User: What is the target, and where does the binder sit?

Expert: It is a replicase family protein from Moraxella atlantae, possibly a single domain. The modeled site spans strands, neighboring loops and helical tryptophans.

User: The target sequence is: MRLSYIQPNHPLFAQCLAFDVDDLKGRSAWTAWKDYNLPPPNIIVKNPLKDSCHYIYLLRVPVTNARDLTQRAVKHLDAIHKRMRVLIQADLSFCGSRIKNPFSAKHDTFVSGAEPYTLEQLAENLDLYTDVYWEEINAERAKDKERKKLSIVKTVI

The starting 67-residue minibinder, our first lead, is: QKFYRVPRSIIRRNTRRFRRSIRRIRRRFDRDGDDGDDARRLLRYLEQIAFNEALFGIYYAAKAANQ

Here is the predicted structure of the unmutated complex.
């Protein structure tokens, strides 16, 4: 396959969560999940020529938003995704829609022994829907609004 | 928790399966000639299923090889 990046999830059907994790000062992208007490990713995809990697968490049961009965699961997955991204300090502009292609010759792919996760397993120790959770989500929203405001000013000027 | 590099033979095998599935799916939609929004959504959905099967295939094959 020639593409370096590929879309892992359909907009109406999710089978994984993905994160773009960079090396930071004093923090290795390889061990970041461990440093923040997150479960091990099922798959890590790495371009050896780049400073970043993608974490992929496989979902035991796919999450769909095509039916009213699944809306709670979709909201739960979104909360898990956002909270995990904040904890590992993953790139905020990375929405998980495109990942490093594990089939590309440009990438090395690594797997753990972990089984695919349920939402409950991923949510364990994330402290979802607490005051701390909302403080961090609101701070992320404020950073995104400020970034967009600066972009609008540049366009007008 | 240990991470094991996936051998290229496993990657190549699953890539061939994935490519074959994608070609089959695309040919069906090309024959039907329907390019409406619902048909394109179905095509993307089927391609996503094929990708996920290949991704899980790589994962489980690599896990088995390390047992």
């Amino acid at each position: 396959m020639r593409l370096s990046y590929i879309q892992p999830n359909h907009p109406l059907f999710a089978q994984c969560l993905a994160f773009d994790v960079d090396d930071l000062k004093g923090r290795s992208a390889w061990t970041a999940w461990k440093d923040y007490n997150l479960p091990p990713p099922n798959i890590i995809v790495k371009n050896p020529l780049k400073d970043s990697c993608h974490y992929i968490y496989l979902l035991r049961v796919p999450v769909t938003n095509a039916r009213d009965l699944t809306q709670r699961a979709v909201k739960h997955l979104d909360a898990i995704h956002k909270r995990m991204r904040v904890l590992i300090q993953a790139d905020l502009s990375f929405c998980g829609s495109r990942i490093k292609n594990p089939f590309s010759a440009k990438h090395d792919t690594f797997v753990s022994g972990a089984e695919p996760y349920t939402l409950e397993q991923l949510a364990e120790n994330l402290d979802l829907y607490t005051d701390v959770y909302w403080e961090e989500i609101n701070a992320e929203r404020a950073k995104d609004k400020e970034r967009k405001k600066l972009s609008i000013v540049k366009t007008v000027i | 928790q240990k991470f094991y590099r996936v051998p290229r033979s496993i990657i190549r095998r699953n890539t061939r399966r994935f490519r074959r599935s994608i070609r089959r799916i695309r040919r069906r939609f090309d024959r039907d000639g329907d390019d409406g929004d619902d048909a394109r959504r179905l095509l993307r959905y089927l391609e996503q299923i094929a990708f996920n099967e290949a991704l899980f295939g790589i994962y489980y094959a690599a896990k088995a090889a390390n047992q």

How should I read the outcomes?

Expert: Both the structures and the effects on binding are computed, and neither has been tested experimentally. Each design mutates the binder and is compared with the current lead.

User: What happens with leucine in place of Phe18 and methionine in place of Phe51?

Expert: The pair is predicted to be neutral and is not kept. In the first helix, Leu18 retains target Met1 and adds Phe103. In the second, Met51 retains target Ile6 and Phe103 but loses Pro8. These hydrophobic exchanges may balance out.

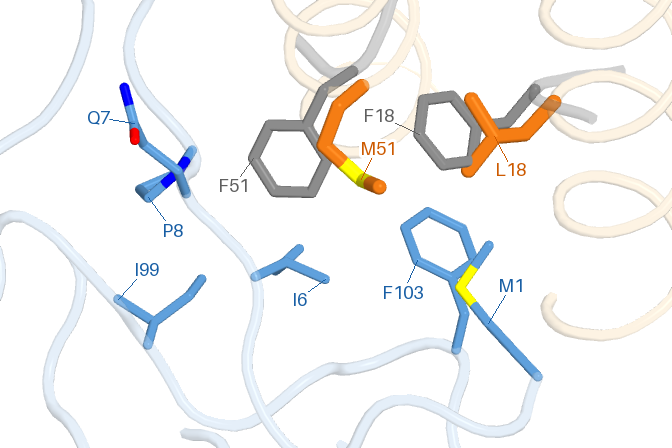
Leucine replaces Phe18 and methionine replaces Phe51 near target Met1, Ile6 and Phe103, with old side chains gray, new ones orange and target residues blue. Throughout, dashed lines are the polar contacts of just the one model drawn; a bond that most other predictions lack is treated as absent in the text.

User: And histidine in place of Val6, again with leucine in place of Phe18?

Expert: This is predicted to be strongly deleterious. Val6 hydrogen-bonds backbone to backbone with target Thr109 and packs against Phe110 and Val111. Larger, more polar histidine may fit poorly there, but no reliable complex emerges to confirm it.

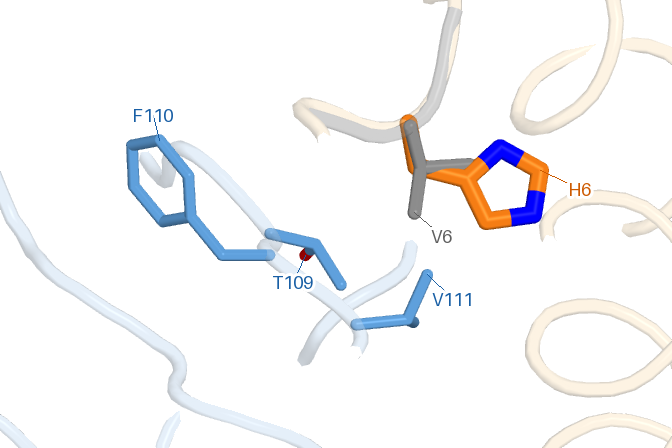
Histidine replaces Val6 beside target Thr109, Phe110 and Val111.

User: What about asparagine in place of Arg5 and leucine in place of Tyr60?

Expert: A strongly deleterious effect is predicted. Asn5 still touches target Phe110 but, being uncharged, loses arginine's salt bridge to Asp108. Leu60 gives up tyrosine's packing against target Pro116. Either loss could matter.

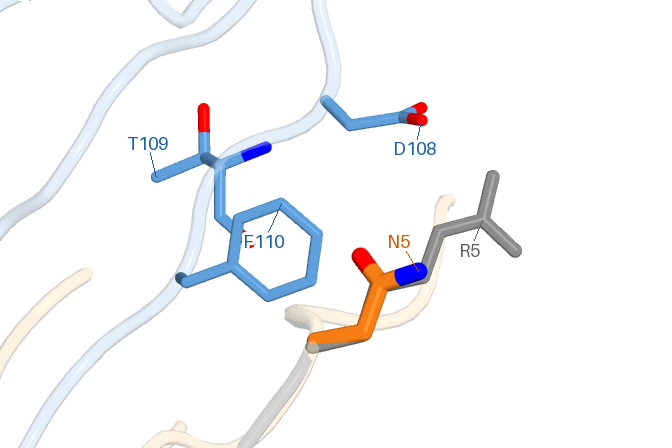
Asparagine replaces Arg5 near target Asp108 and Phe110.

User: Suppose we put histidine in place of Arg5 and alanine in place of Leu55?

Expert: That is also predicted to be strongly deleterious, and the binder's placement becomes uncertain. Mostly uncharged histidine probably cannot sustain the bridge to target Asp108, while alanine lacks leucine's reach toward target Ile43 and Leu58.

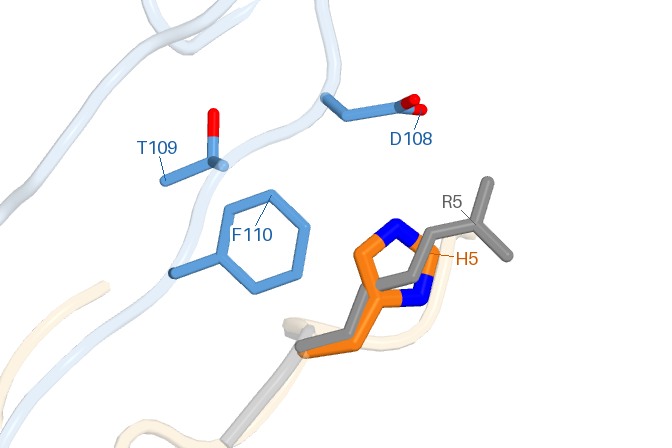
Histidine replaces Arg5 beside target Asp108 and Phe110.

User: How about phenylalanine in place of Lys2 and proline in place of Ala54?

Expert: The design is predicted to be deleterious. Lys2 only grazes the target, whereas Phe2 meets its Trp33 and Pro40, but binder Gln1 loses contacts. Pro54 still touches target Phe103, though proline may strain the helix.

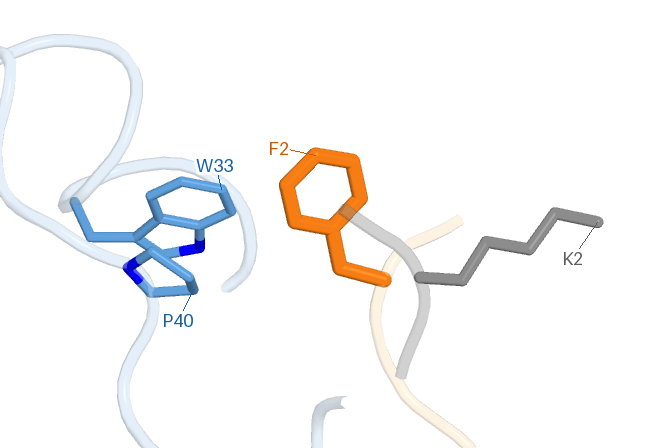
Phenylalanine replaces Lys2 near target Trp33 and Pro40.

User: And valine in place of Ala54, with asparagine in place of Ala62?

Expert: Together they are predicted to be deleterious. They still touch target Phe103 and Val111, respectively, so contacts do not explain it. Both residues favor helices less than alanine does, which may contribute.

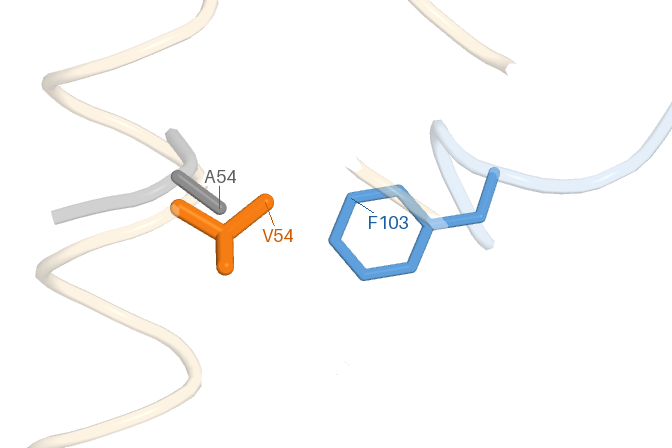
Valine replaces Ala54 beside target Phe103.

User: What comes of leucine in place of Phe51 and histidine in place of Phe56?

Expert: The predicted effect is deleterious. Leu51 loses target Pro8, and His56 trades target Pro116 for Gln15 while keeping Leu58. Reduced hydrophobic packing may outweigh the hydrogen bonds gained nearby.

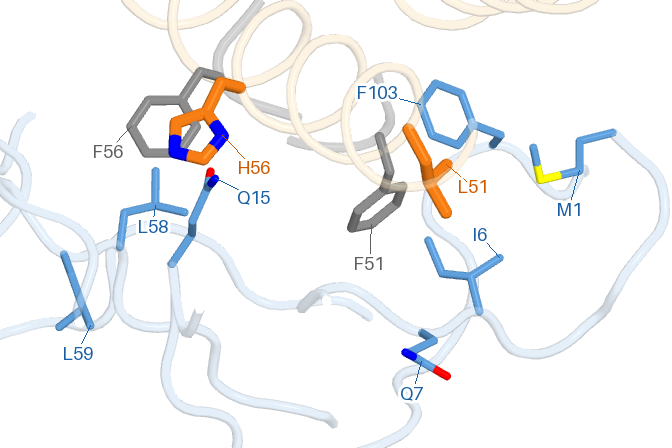
Leucine replaces Phe51 and histidine replaces Phe56 near target Ile6, Gln15 and Leu58.

User: What about lysine in place of Tyr4 and leucine in place of Tyr45?

Expert: This design is predicted to be beneficial and becomes the current lead. Lys4 preserves the backbone hydrogen bond to target Val111. Leu45 meets target Pro11 instead of His10 and Phe13, while binder Gln48 gains a hydrogen bond and binder Phe51 reaches target Pro102. The second helix may sit better, though neither mutation is tested alone.

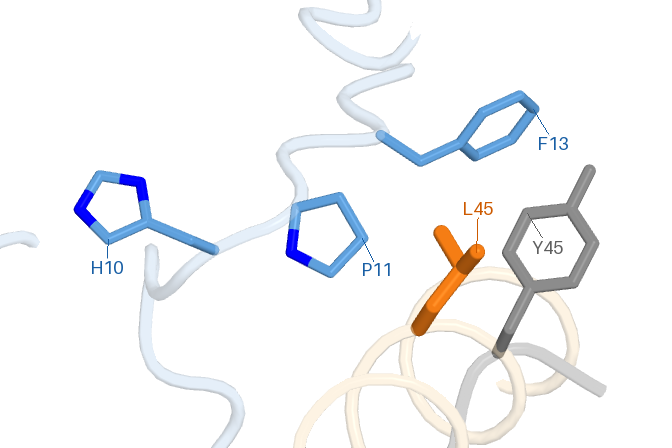
Leucine replaces Tyr45 near target His10, Pro11 and Phe13.

User: And methionine in place of Ala54, with valine in place of Leu55?

Expert: These are predicted to be beneficial too, and join Lys4 and Leu45 in the current lead. The longer Met54 reaches target Asn101 as well as Phe103. Position 55 moves from target Cys16 and Ile56 to Phe103. Binder Gln48 and Asn52 gain hydrogen bonds, suggesting a closer fit despite some packing lost elsewhere.

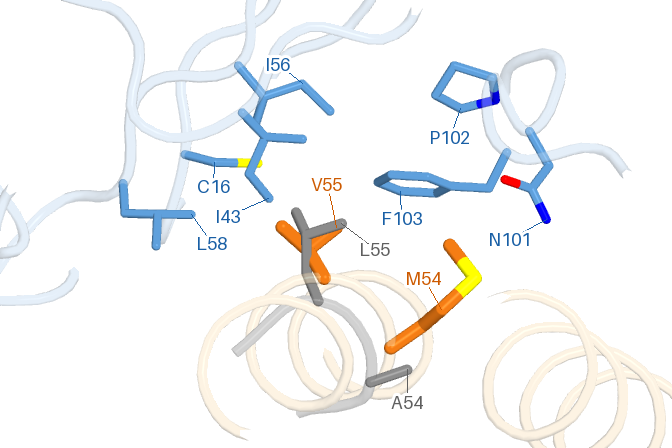
Methionine replaces Ala54 and valine replaces Leu55 near target Cys16, Asn101 and Phe103.

User: How does serine in place of Gln48 fare with threonine in place of Phe51?

Expert: The combination is predicted to be strongly deleterious. Gln48 hydrogen-bonds to the target backbone at Pro11, Phe13 and Gly96, which serine is probably too short to do. Thr51 meets target Ile6 and Pro8 instead of Pro102, and the binder shifts.

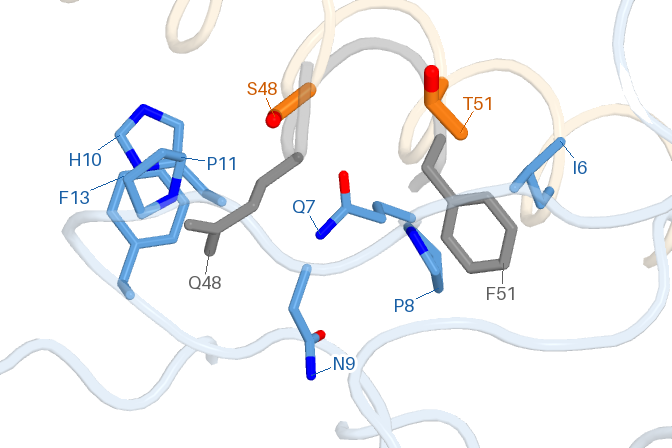
Serine replaces Gln48 and threonine replaces Phe51 near target Ile6, Pro11 and Phe13.

User: What if glutamate in place of Lys2 accompanies threonine in place of Phe51?

Expert: Again the predicted effect is strongly deleterious. Position 2 stays peripheral, while Thr51 leaves target Pro102 for Ile6 and the binder moves. That suggests bulk matters at 51, although the charge reversal could contribute.

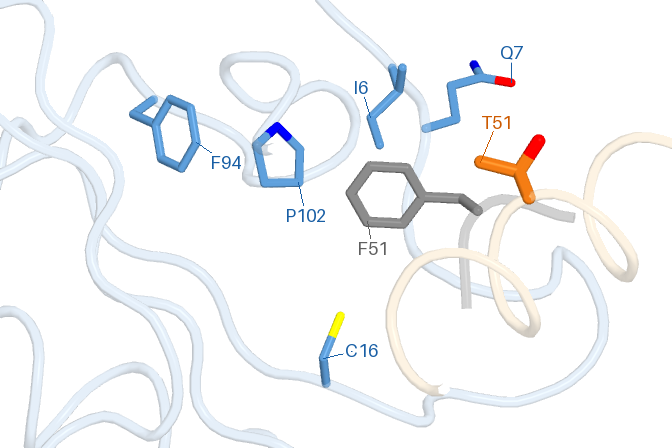
Threonine replaces Phe51 near target Ile6 and Pro102.

User: And proline in place of Arg5, with glutamate in place of Arg44?

Expert: They are predicted to be strongly deleterious. The binder repositions, and target Asp108 loses its salt bridges to both binder Arg5 and Arg8. Glu44 also lacks arginine's contact with target Pro11.

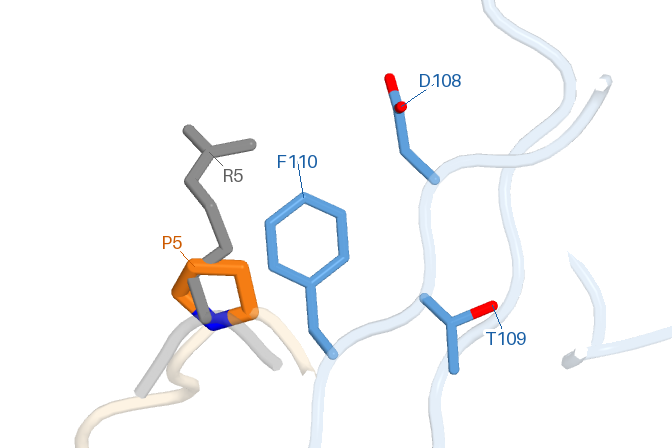
Proline replaces Arg5 near target Asp108 and Phe110.

User: What about leucine in place of Phe3 and valine in place of Thr15?

Expert: The prediction is strongly deleterious. Phe3 nestles among target Trp30, Trp33, Pro41, Ile44, Phe110 and Val111. Leucine loses Trp33, Pro41 and Val111, apparently underfilling this pocket. Val15 also loosens threonine's contact with target Phe103.

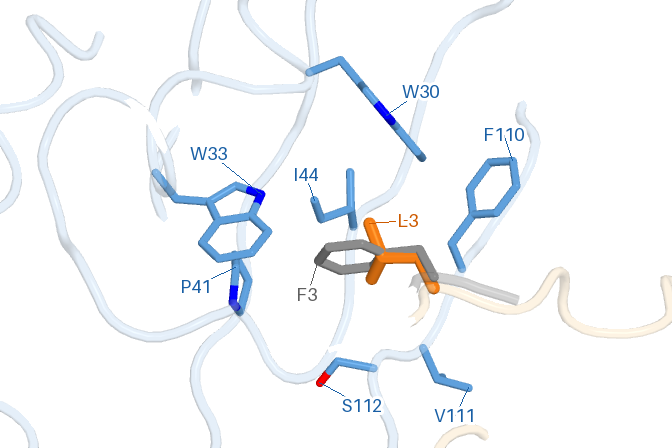
Leucine replaces Phe3 among target Trp30, Trp33 and Phe110.

User: Suppose we put tryptophan in place of Arg26 and aspartate in place of Lys63?

Expert: This is predicted to be strongly deleterious, leaving no dependable binding geometry. Lys63 forms a salt bridge with target Glu115, which aspartate would probably repel. Arg26 only brushes target Arg98, but its replacement may also matter.

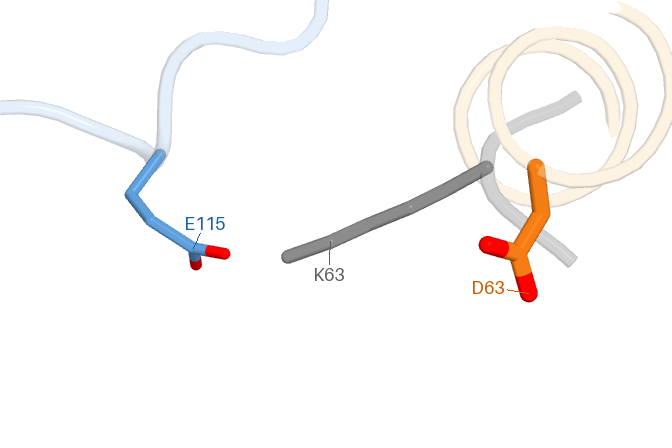
Aspartate replaces Lys63 near target Glu115.

User: And glutamine in place of Lys4, with lysine in place of Arg26?

Expert: The mutations are predicted to be neutral, so the current lead stays. Gln4 keeps the bond to target Val111, as tyrosine and lysine do, presumably because it uses only backbone atoms. Lys26 loses just a marginal contact with target Arg98.

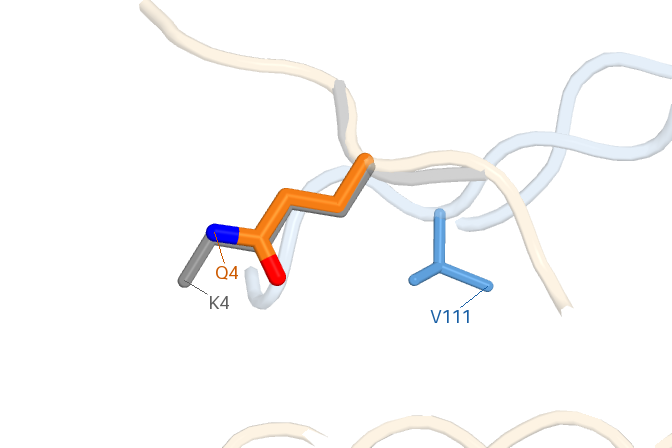
Glutamine replaces Lys4 beside target Val111.

User: What happens with leucine in place of Arg40 and tyrosine in place of Val55?

Expert: A strongly deleterious result is predicted, and the binder cannot be placed reliably. Arg40 has no consistent target contact, whereas Val55 rests against target Phe103, where tyrosine may be too bulky.

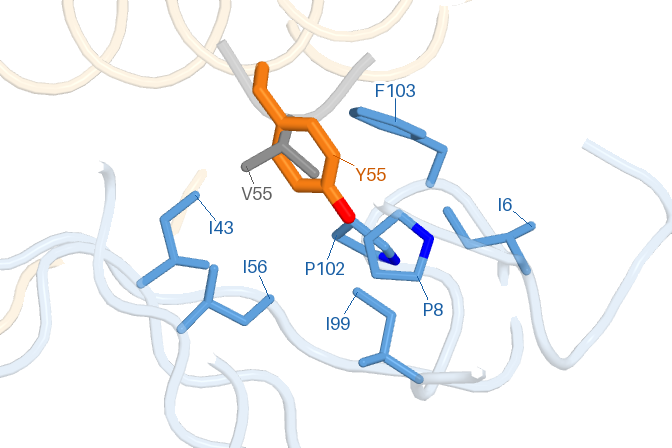
Tyrosine replaces Val55 near target Ile43, Pro102 and Phe103.

User: How about valine in place of Arg8 and proline in place of Arg44?

Expert: This pair is predicted to be strongly deleterious. Val8 cannot form arginine's salt bridge with target Asp108. Pro44 loses target Pro11 and may distort the helix, which would fit the hydrogen bonds lost by binder Gln48.

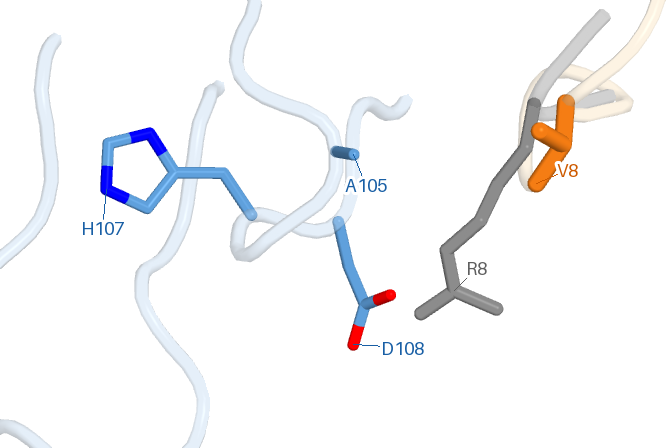
Valine replaces Arg8 near target Ala105, His107 and Asp108.

User: And tyrosine in place of Phe3, with methionine in place of Phe51?

Expert: The design is predicted to be deleterious. Tyr3 keeps the pocket contacts and adds a hydrogen bond to the backbone of target Pro41. However, Met51 trades target Pro102 for Ile6, and binder Gln48 and Asn52 lose hydrogen bonds. Either mutation could be responsible.

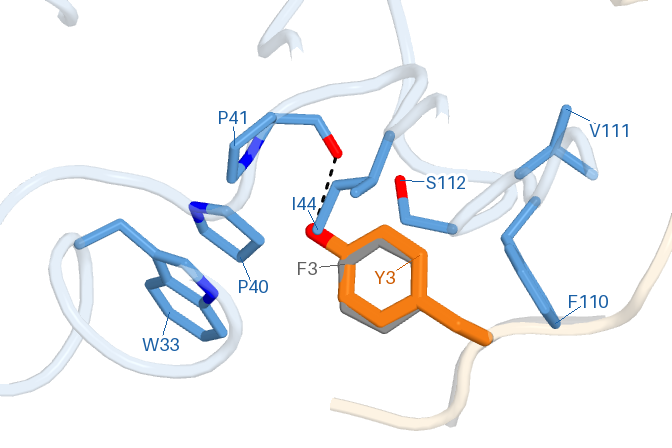
Tyrosine replaces Phe3 among target Trp33, Pro41 and Phe110.

User: Which design comes out best?

Expert: The current lead, with Lys4, Leu45, Met54 and Val55. Together these mutations are predicted to be strongly beneficial relative to the start, and the interface is modeled with confidence.

Its sequence is: QKFKRVPRSIIRRNTRRFRRSIRRIRRRFDRDGDDGDDARRLLRLLEQIAFNEMVFGIYYAAKAANQ

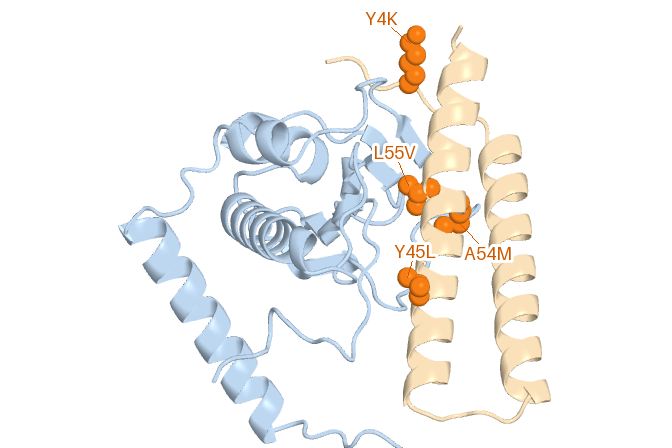
The final complex shows the target in pale blue, the binder in pale orange and the mutated side chains as orange spheres.

User: What does this target want from a binder?

Expert: With mutations always paired, individual preferences are inferences. Near the binder's N-terminus, the predictions favor phenylalanine at 3 in the tryptophan-lined pocket, compact valine at 6, and arginines at 5 and 8 facing target Asp108. Position 4 pairs through its backbone and tolerates varied side chains.

Along the second helix, they favor the amides of Gln48 and Asn52 for hydrogen bonding, bulky hydrophobic groups at 51 and 56, Met54 with Val55 against target Phe103, and a positive charge at 63 opposite target Glu115. They argue against removing those salt bridges, shrinking Phe3 or Gln48, placing threonine at 51 or alanine or tyrosine at 55, and introducing proline into this helix.